# Mutations in a nanobody designed against a DUF1257 domain-containing protein

The starting design was a 113-residue nanobody (VHH) modelled against a DUF1257 domain-containing protein, of which the sequence below may be a single domain. All structures and outcomes here were computed, and none was tested experimentally.

Target: MTEPKFDLPPKAPPEVVAERDALADEVCRELARTGLPVHRGDLDDSAEKRPGARVHVTPFVDGGVYVNWTTNAELRDTALDLFAQGIDYADPPPVLRHYNSVLQHMRAALSEILASAGFEVTEPDRHGHGSMIQVKGFRP

Starting design: QVQLVESGGGLVQPGRSLRLSCAASGYIYILFDRAWYRQAPGKQRELVASIGMMGSTYYADSVKGRFTISRDNGKNTVYLQMNSLKPEDTAVYYCNVDEGVYWGQGTQVTVSS

Modelled complex:
């Protein structure tokens, strides 16, 4: 007998996921109102192609609403090509450093913008690196 | 949708080694932080090791010096080399991308005499 297959983390109840979807829509509306390009990253495959804020919902009990920044494909693909070839971490290529800097500064900006609009935001886990913020709620 | 495939788990005796692998679909995910978590029966899921886009690493105290996280960017794969395995390392090991947004299905590691 094969060992039981482990599933992904348990799914949250449908009503919790619906609340997350509604919250994600509120996040998208606010970011659009501020003039930032924004899209739902979890609803179709085109999210990878559009620069701007990417809003993503996960359906797991320990999930939520996540936001990060997506650069133009040209910058991202340049960074990807360099990264895939291997890099000297003691002296990373300038384009990779720039790409990382854009992600980090935009994450901080998104966090501050959403907090000022009444969203409850949290920092990502302190693994020493990360590009996502989590939105926990909205108190307009 | 991200696809993460873990492999390399199994049953081993204490003191032995295992190497876990986690392949991710698409090259975009080599730019993100990669991590290994584990969950033992009756315990909360815990971070074991992580590696960032710029090469920094983190290890839980319980595995520091015994486990090594690494990545092969050409294969979009992250590894966990687990040496000097102990019974308390018994758990399901999960790989992770985007700080908990994407998870693999897990691979069982059992360390028993």
């Amino acid at each position: 007998m094969t060992e039981p297959k482990f599933d992904l983390p348990p799914k949250a109840p449908p009503e919790v996921v619906a609340e997350r979807d509604a919250l994600a829509d509120e996040v998208c509306r606010e970011l659009a109102r501020t003039g930032l390009p924004v899209h739902r990253g979890d609803l179709d495959d085109s999210a990878e192609k559009r620069p701007g804020a990417r809003v993503h919902v996960t359906p797991f009990v320990d999930g939520g609403v996540y936001v990060n920044w997506t650069t133009n494909a040209e910058l991202r693909d340049t960074a990807l090509d360099l990264f895939a070839q291997g890099i000297d971490y003691a002296d990373p290529p300038p384009v990779l450093r720039h790409y990382n800097s854009v992600l980090q500064h935009m994450r901080a900006a998104l966090s501050e913008i959403l907090a000022s609009a009444g969203f409850e935001v949290t920092e990502p886990d302190r693994h020493g690196h990360g590009s996502m913020i989590q939105v926990k709620g909205f108190r307009p | 949708q991200v696809q993460l495939v873990e492999s390399g788990g199994g049953l081993v005796q204490p003191g032995r080694s295992l190497r876990l692998s986690c392949a991710a679909s698409g090259y975009i995910y080599i730019l993100f932080d990669r991590a290994w978590y584990r969950q033992a029966p009756g315990k909360q899921r815990e971070l074991v090791a992580s590696i960032g886009m710029m090469g920094s690493t983190y290890y839980a105290d319980s595995v520091k010096g015994r486990f090594t996280i690494s990545r092969d960017n050409g294969k979009n794969t992250v590894y966990l080399q687990m040496n000097s395995l102990k019974p308390e390392d018994t758990a399901v090991y999960y790989c992770n991308v985007d700080e908990g947004v994407y998870w693999g299905q897990g691979t069982q590691v059992t360390v028993s005499s």

Residues are numbered sequentially along each chain, not by an antibody scheme, and all mutations were in the binder. At the start, its Ile30 and Leu31 (CDR1) and Met53 and Met54 (CDR2) covered a largely helical target surface that included Leu80, Phe83, Leu96 and Tyr99. Binder Asp33, Asp98 and Glu99 met the target loop around His129 and Met132, while the framework rested on target Phe6 and Pro9.

## The CDRs and the target's loops

In trial 1, given Tyr102Gln, the variant was expected to surpass the starting design in binding. This CDR3 tyrosine had only grazed target Arg54 and His56, and the glutamine brushed Leu43 instead. Among other shifts, binder Tyr29 and Phe32 settled against Leu43, so the benefit may have come from a reseating of the loops. The variant became the best design so far.

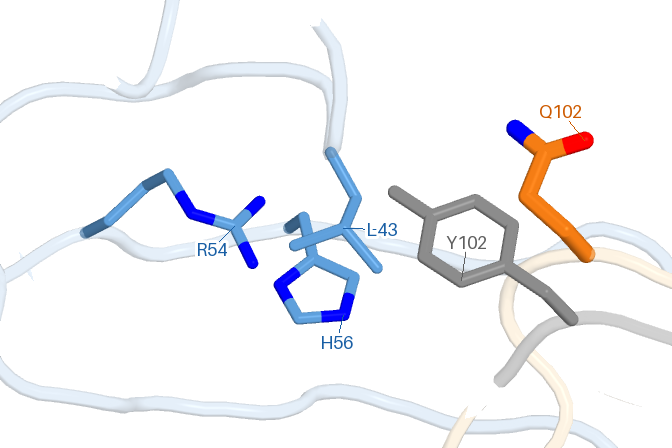
Tyr102Gln near target Leu43, Arg54 and His56, with the old side chain in gray, the new in orange and target residues in blue. Only one of the repeated predictions is pictured each time, with dashes for its possible hydrogen bonds; the description keeps to bonds found in a majority of the models.

In trial 2, Met53Leu + Ser56Asn did essentially nothing to predicted binding relative to the best design so far, and was not kept. In CDR2, leucine retained methionine's contacts with target Phe83 and Tyr99 but did not reach Asn100. Asparagine preserved serine's hydrogen bond to target His129 and also lay against it.

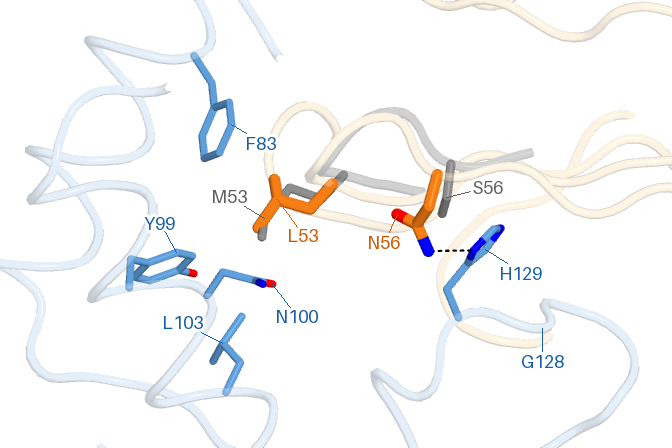
Met53Leu + Ser56Asn with target Phe83, Tyr99, Asn100 and His129.

In trial 3, Phe32Ala + Asp33Asn + Tyr58His was predicted to weaken contact with the target, and was dropped. Alanine lost the phenylalanine's hold on target Leu43, and histidine only skimmed His127, where the CDR2 tyrosine had rested. Asn33 sat closer to target His129 than the aspartate had. This trial alone could not apportion the loss.

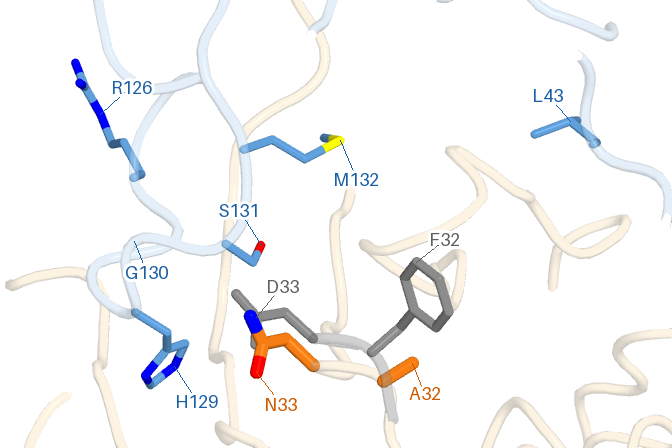
Asp33Asn and Phe32Ala with target Leu43, His129 and Met132.

In trial 4, Phe32Ala alone made for a worse predicted binder and was also dropped. Contact with target Leu43 again vanished, and binder Glu99 left Met132. A methyl group probably could not replace the ring's hydrophobic surface, which may also explain the preceding result.

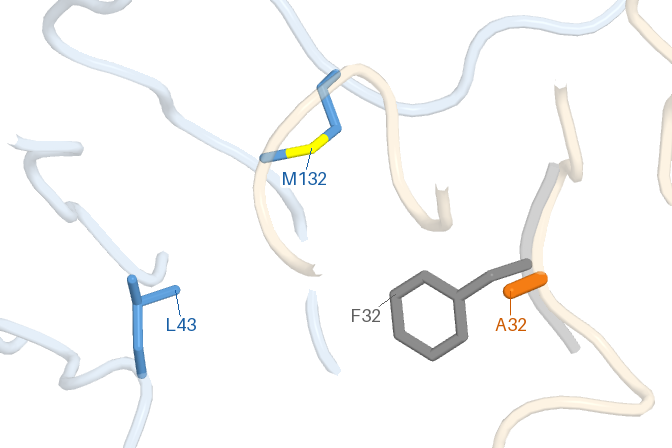
Phe32Ala with target Leu43 and Met132.

In trial 5, given Ile28Val + Ser50Ala + Ser56Trp, the variant was expected to fall short of the best design so far, and was set aside. Ile28 had lain against target Glu48 and Arg76, whereas the shorter valine merely grazed Ser46. Ala50 lost a faint contact with target His127, and Trp56 leaned on His129 without serine's hydrogen bond. Any of these could have contributed.

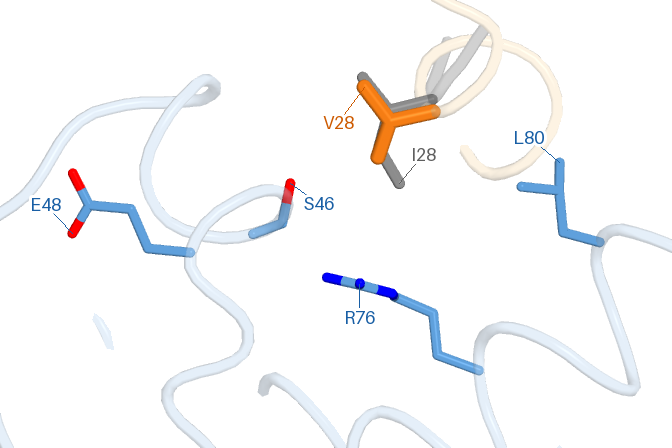
Ile28Val with target Ser46, Glu48 and Arg76.

In trial 6, Arg34Lys + Ser56Ala + Asp98Ser reduced predicted binding and was not kept. Neither residue at position 34 made steady target contact, and both at position 98 touched target Met132 only lightly. Ala56 gave up the hydrogen bond to target His129, and binder Asn73 lost one to the Phe83 backbone. As in trial 5, a hydrogen bond from position 56 may have mattered, although it was not isolated.

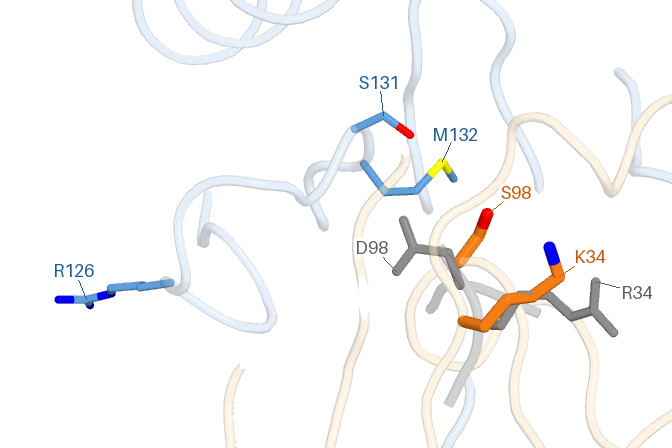
Asp98Ser and Arg34Lys with target Arg126, Ser131 and Met132.

In trial 7, applying Val97Tyr was expected to weaken the interaction greatly, and the mutation was discarded. The CDR3 tyrosine pressed on target Leu43, which valine had scarcely reached. However, binder Val101 lost Leu43, and Asn73 lost its hydrogen bond to target Tyr89. The bulky ring may have displaced its neighbours and shifted the binder.

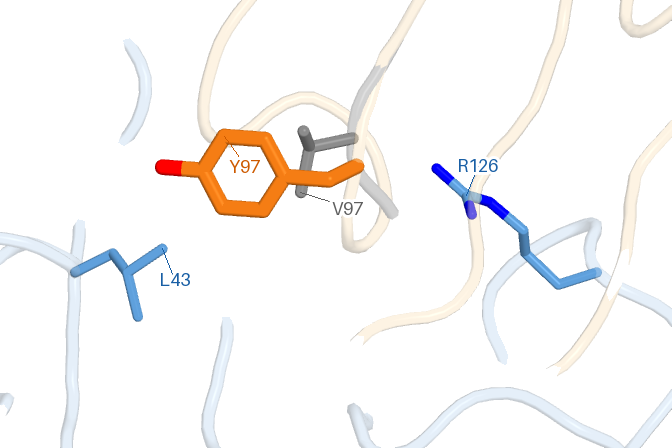
Val97Tyr with target Leu43 and Arg126.

## CDR1 and the helical face

In trial 8, Tyr27His + Leu31Phe made for a worse binder in the prediction and was dropped. His27 kept target Leu80 but lost the tyrosine's contact with Ala84. Phe31 met the same target residues as leucine, including Leu80, Phe83 and Tyr99, so its extra bulk found no new partner. Binder Met54 also moved from target Phe83 to Leu96.

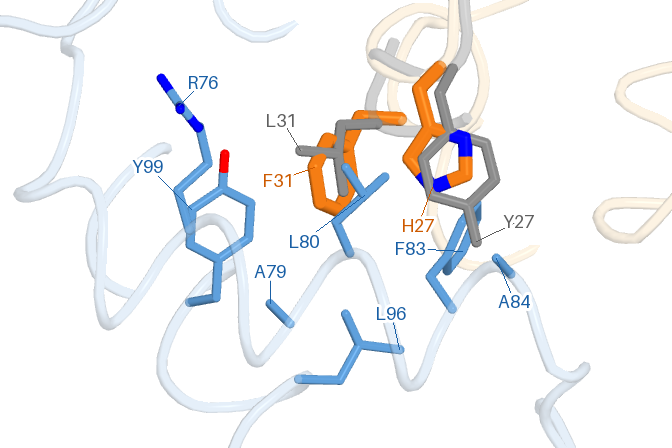
Leu31Phe + Tyr27His with target Leu80, Phe83, Ala84 and Tyr99.

In trial 9, given Tyr27Arg + Asp33Ser, the variant was expected to outdo the best design so far, and it took that place. Arginine gave up target Ala84 but still lay along Leu80 and formed a salt bridge with Asp81, suiting a site where nonpolar and acidic residues adjoin. Ser33, like the aspartate, touched the His129 loop lightly, but it removed a negative charge near target Asp125. Either change could have helped.

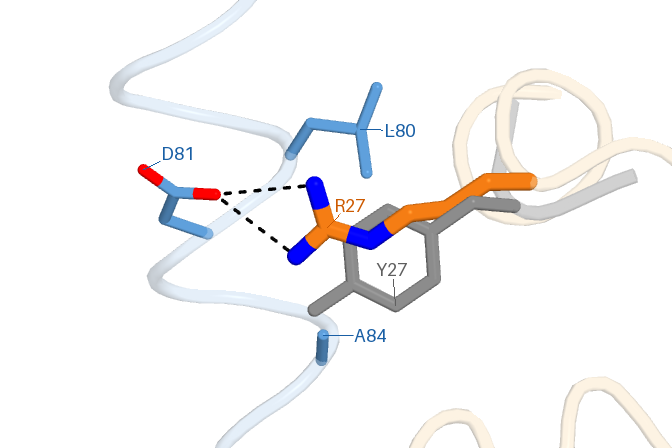
Tyr27Arg with target Leu80, Asp81 and Ala84.

In trial 10, Tyr29Arg + Tyr58His had essentially no effect on predicted binding and was not adopted. Arg29 retained target Leu43 and added a salt bridge to Asp44, while His58 retained His127 and added a hydrogen bond to it. Binder Asp98 lost its hydrogen bond to target Ser131, which may have offset these additions.

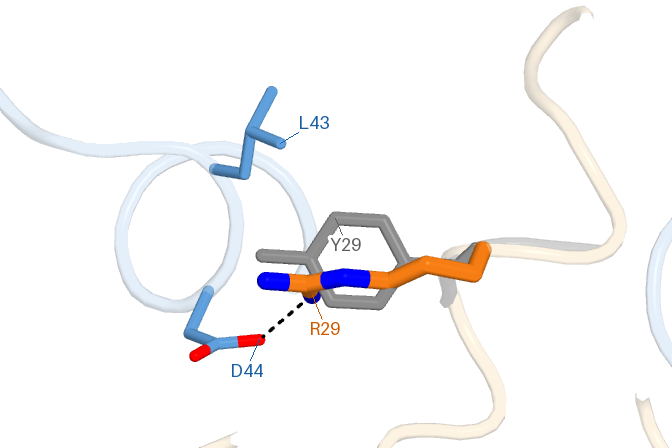
Tyr29Arg with target Leu43 and Asp44.

## CDR2 and the histidine loop

In trial 11, with Ser56Lys applied, the interaction was expected to persist about unchanged, and serine stayed. Lysine replaced the hydrogen bond to target His129 with one to the His127 backbone and lay against His129. Together with the earlier asparagine, this suggested that different polar side chains could serve here.

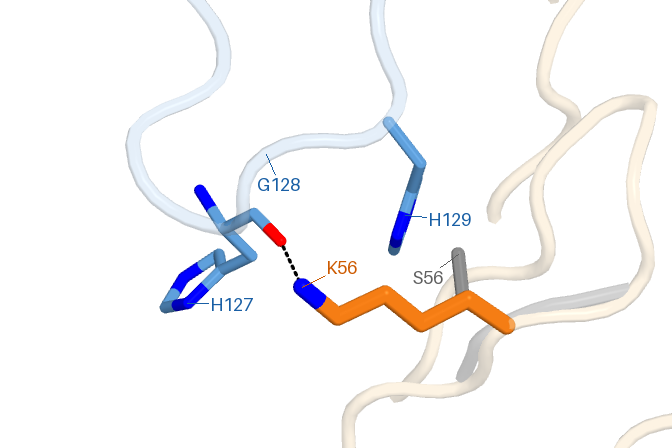
Ser56Lys with target His127, Gly128 and His129.

In trial 12, Ser50Thr made for a binder of similar predicted strength and was not kept. Ser50 by then formed a hydrogen bond with target His129, and threonine bonded to the His127 backbone instead, apparently an even exchange. Binder Gln105 and Gln108 lost target Leu8 and Phe6 without evident net cost.

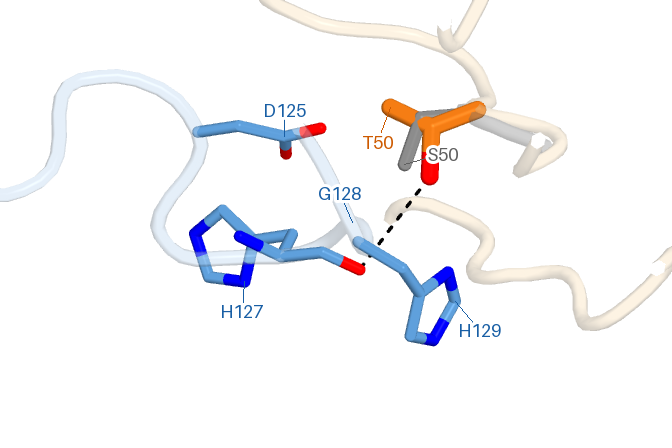
Ser50Thr with target Asp125, His127 and His129.

## The Met132 loop and the helical face

In trial 13, given Tyr29Thr + Leu31Ala + Asp98Glu, the variant was expected to bind better than the best design so far, and replaced it. Thr29 let go of target Leu43, and Ala31 kept only Tyr99 of leucine's broad helical contact. Asp98 had bonded to target Ser131 and touched Met132. The longer glutamate lay across Gly130 and Met132 and hydrogen-bonded to the backbone of Ser131 and Met132, despite the like charge of nearby Asp125. That reach plausibly helped, but no variant separated it from the smaller CDR1 side chains.

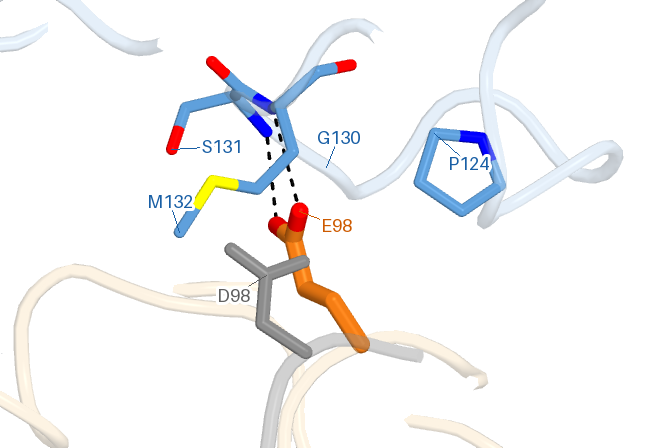
Asp98Glu with target Gly130, Ser131 and Met132.

In trial 14, Glu99Ser did little to predicted binding and was not adopted. Serine kept the contact with target Pro124, although the backbone hydrogen bond to Tyr66 disappeared. Gains elsewhere, including a salt bridge from binder Arg27 to target Asp77, may have compensated.

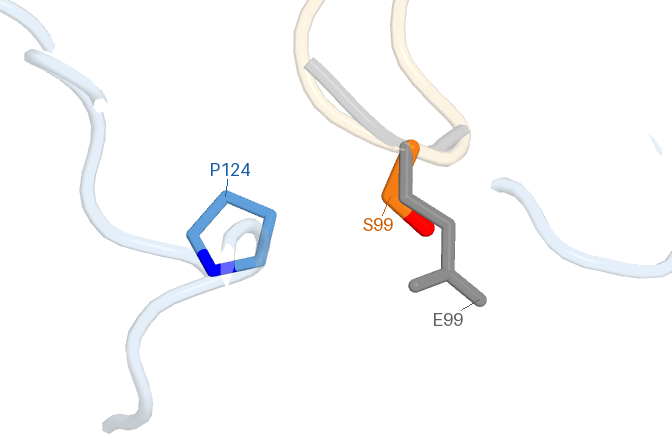
Glu99Ser with target Pro124.

In trial 15, applying Arg27His + Met54Leu was predicted to weaken the interaction sharply, and the pair was discarded. His27 lost both target Leu80 and the Asp81 salt bridge. Leu54 kept target Pro92 and Asn100 but exchanged Phe83 for Leu96 and Arg97. Binder Phe32 swung from target Leu43 to Leu80 and Tyr99, suggesting a wider rearrangement that could not be assigned to either mutation.

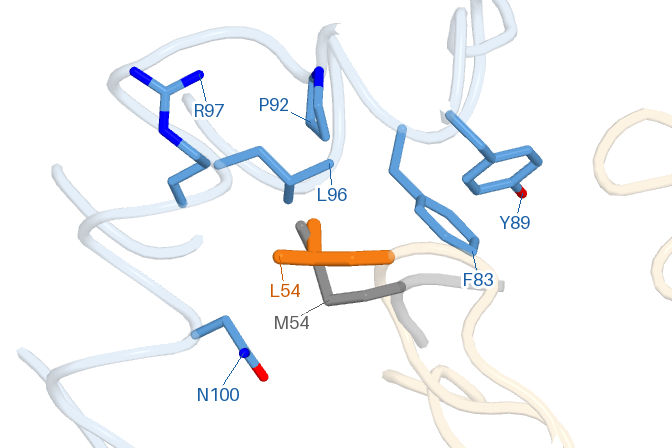
Met54Leu with target Phe83, Pro92, Leu96, Arg97 and Asn100.

## The resulting interface

The best design overall came from trial 13 and carried Tyr27Arg + Tyr29Thr + Leu31Ala + Asp33Ser + Asp98Glu + Tyr102Gln. It was predicted to bind far better than the start, with a confidently modelled interface.

Final design: QVQLVESGGGLVQPGRSLRLSCAASGRITIAFSRAWYRQAPGKQRELVASIGMMGSTYYADSVKGRFTISRDNGKNTVYLQMNSLKPEDTAVYYCNVEEGVQWGQGTQVTVSS

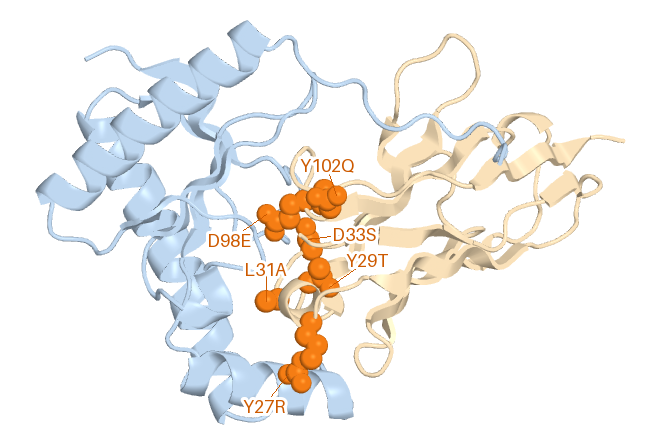
The whole final complex, with the target in pale blue, the binder in pale orange and side chains that differ from the start as orange spheres.

On the helical face, the predictions favored nonpolar cover of target Leu80, Phe83 and Tyr99, supplied by binder Ile30, Ala31, Met53 and Met54, with Arg27 reaching Asp81. At target Leu43, they favored the aromatic ring of Phe32 and a compact Val97, with glutamine preferred to tyrosine at position 102. Along the target loop from His127 to Met132, they favored hydrogen-bonding side chains at binder positions 50 and 56 and a glutamate at 98 able to reach the backbone. Support for Arg27, Ala31, Ser33 and Glu98 came only from combined mutations.

The predictions argued most directly against alanine at binder position 32 and tyrosine at 97. Less certainly, they disfavored histidine at 27 and the loss of hydrogen bonding at 56. Added contact alone was a poor guide, since neither a new salt bridge nor a larger side chain reliably improved predicted binding.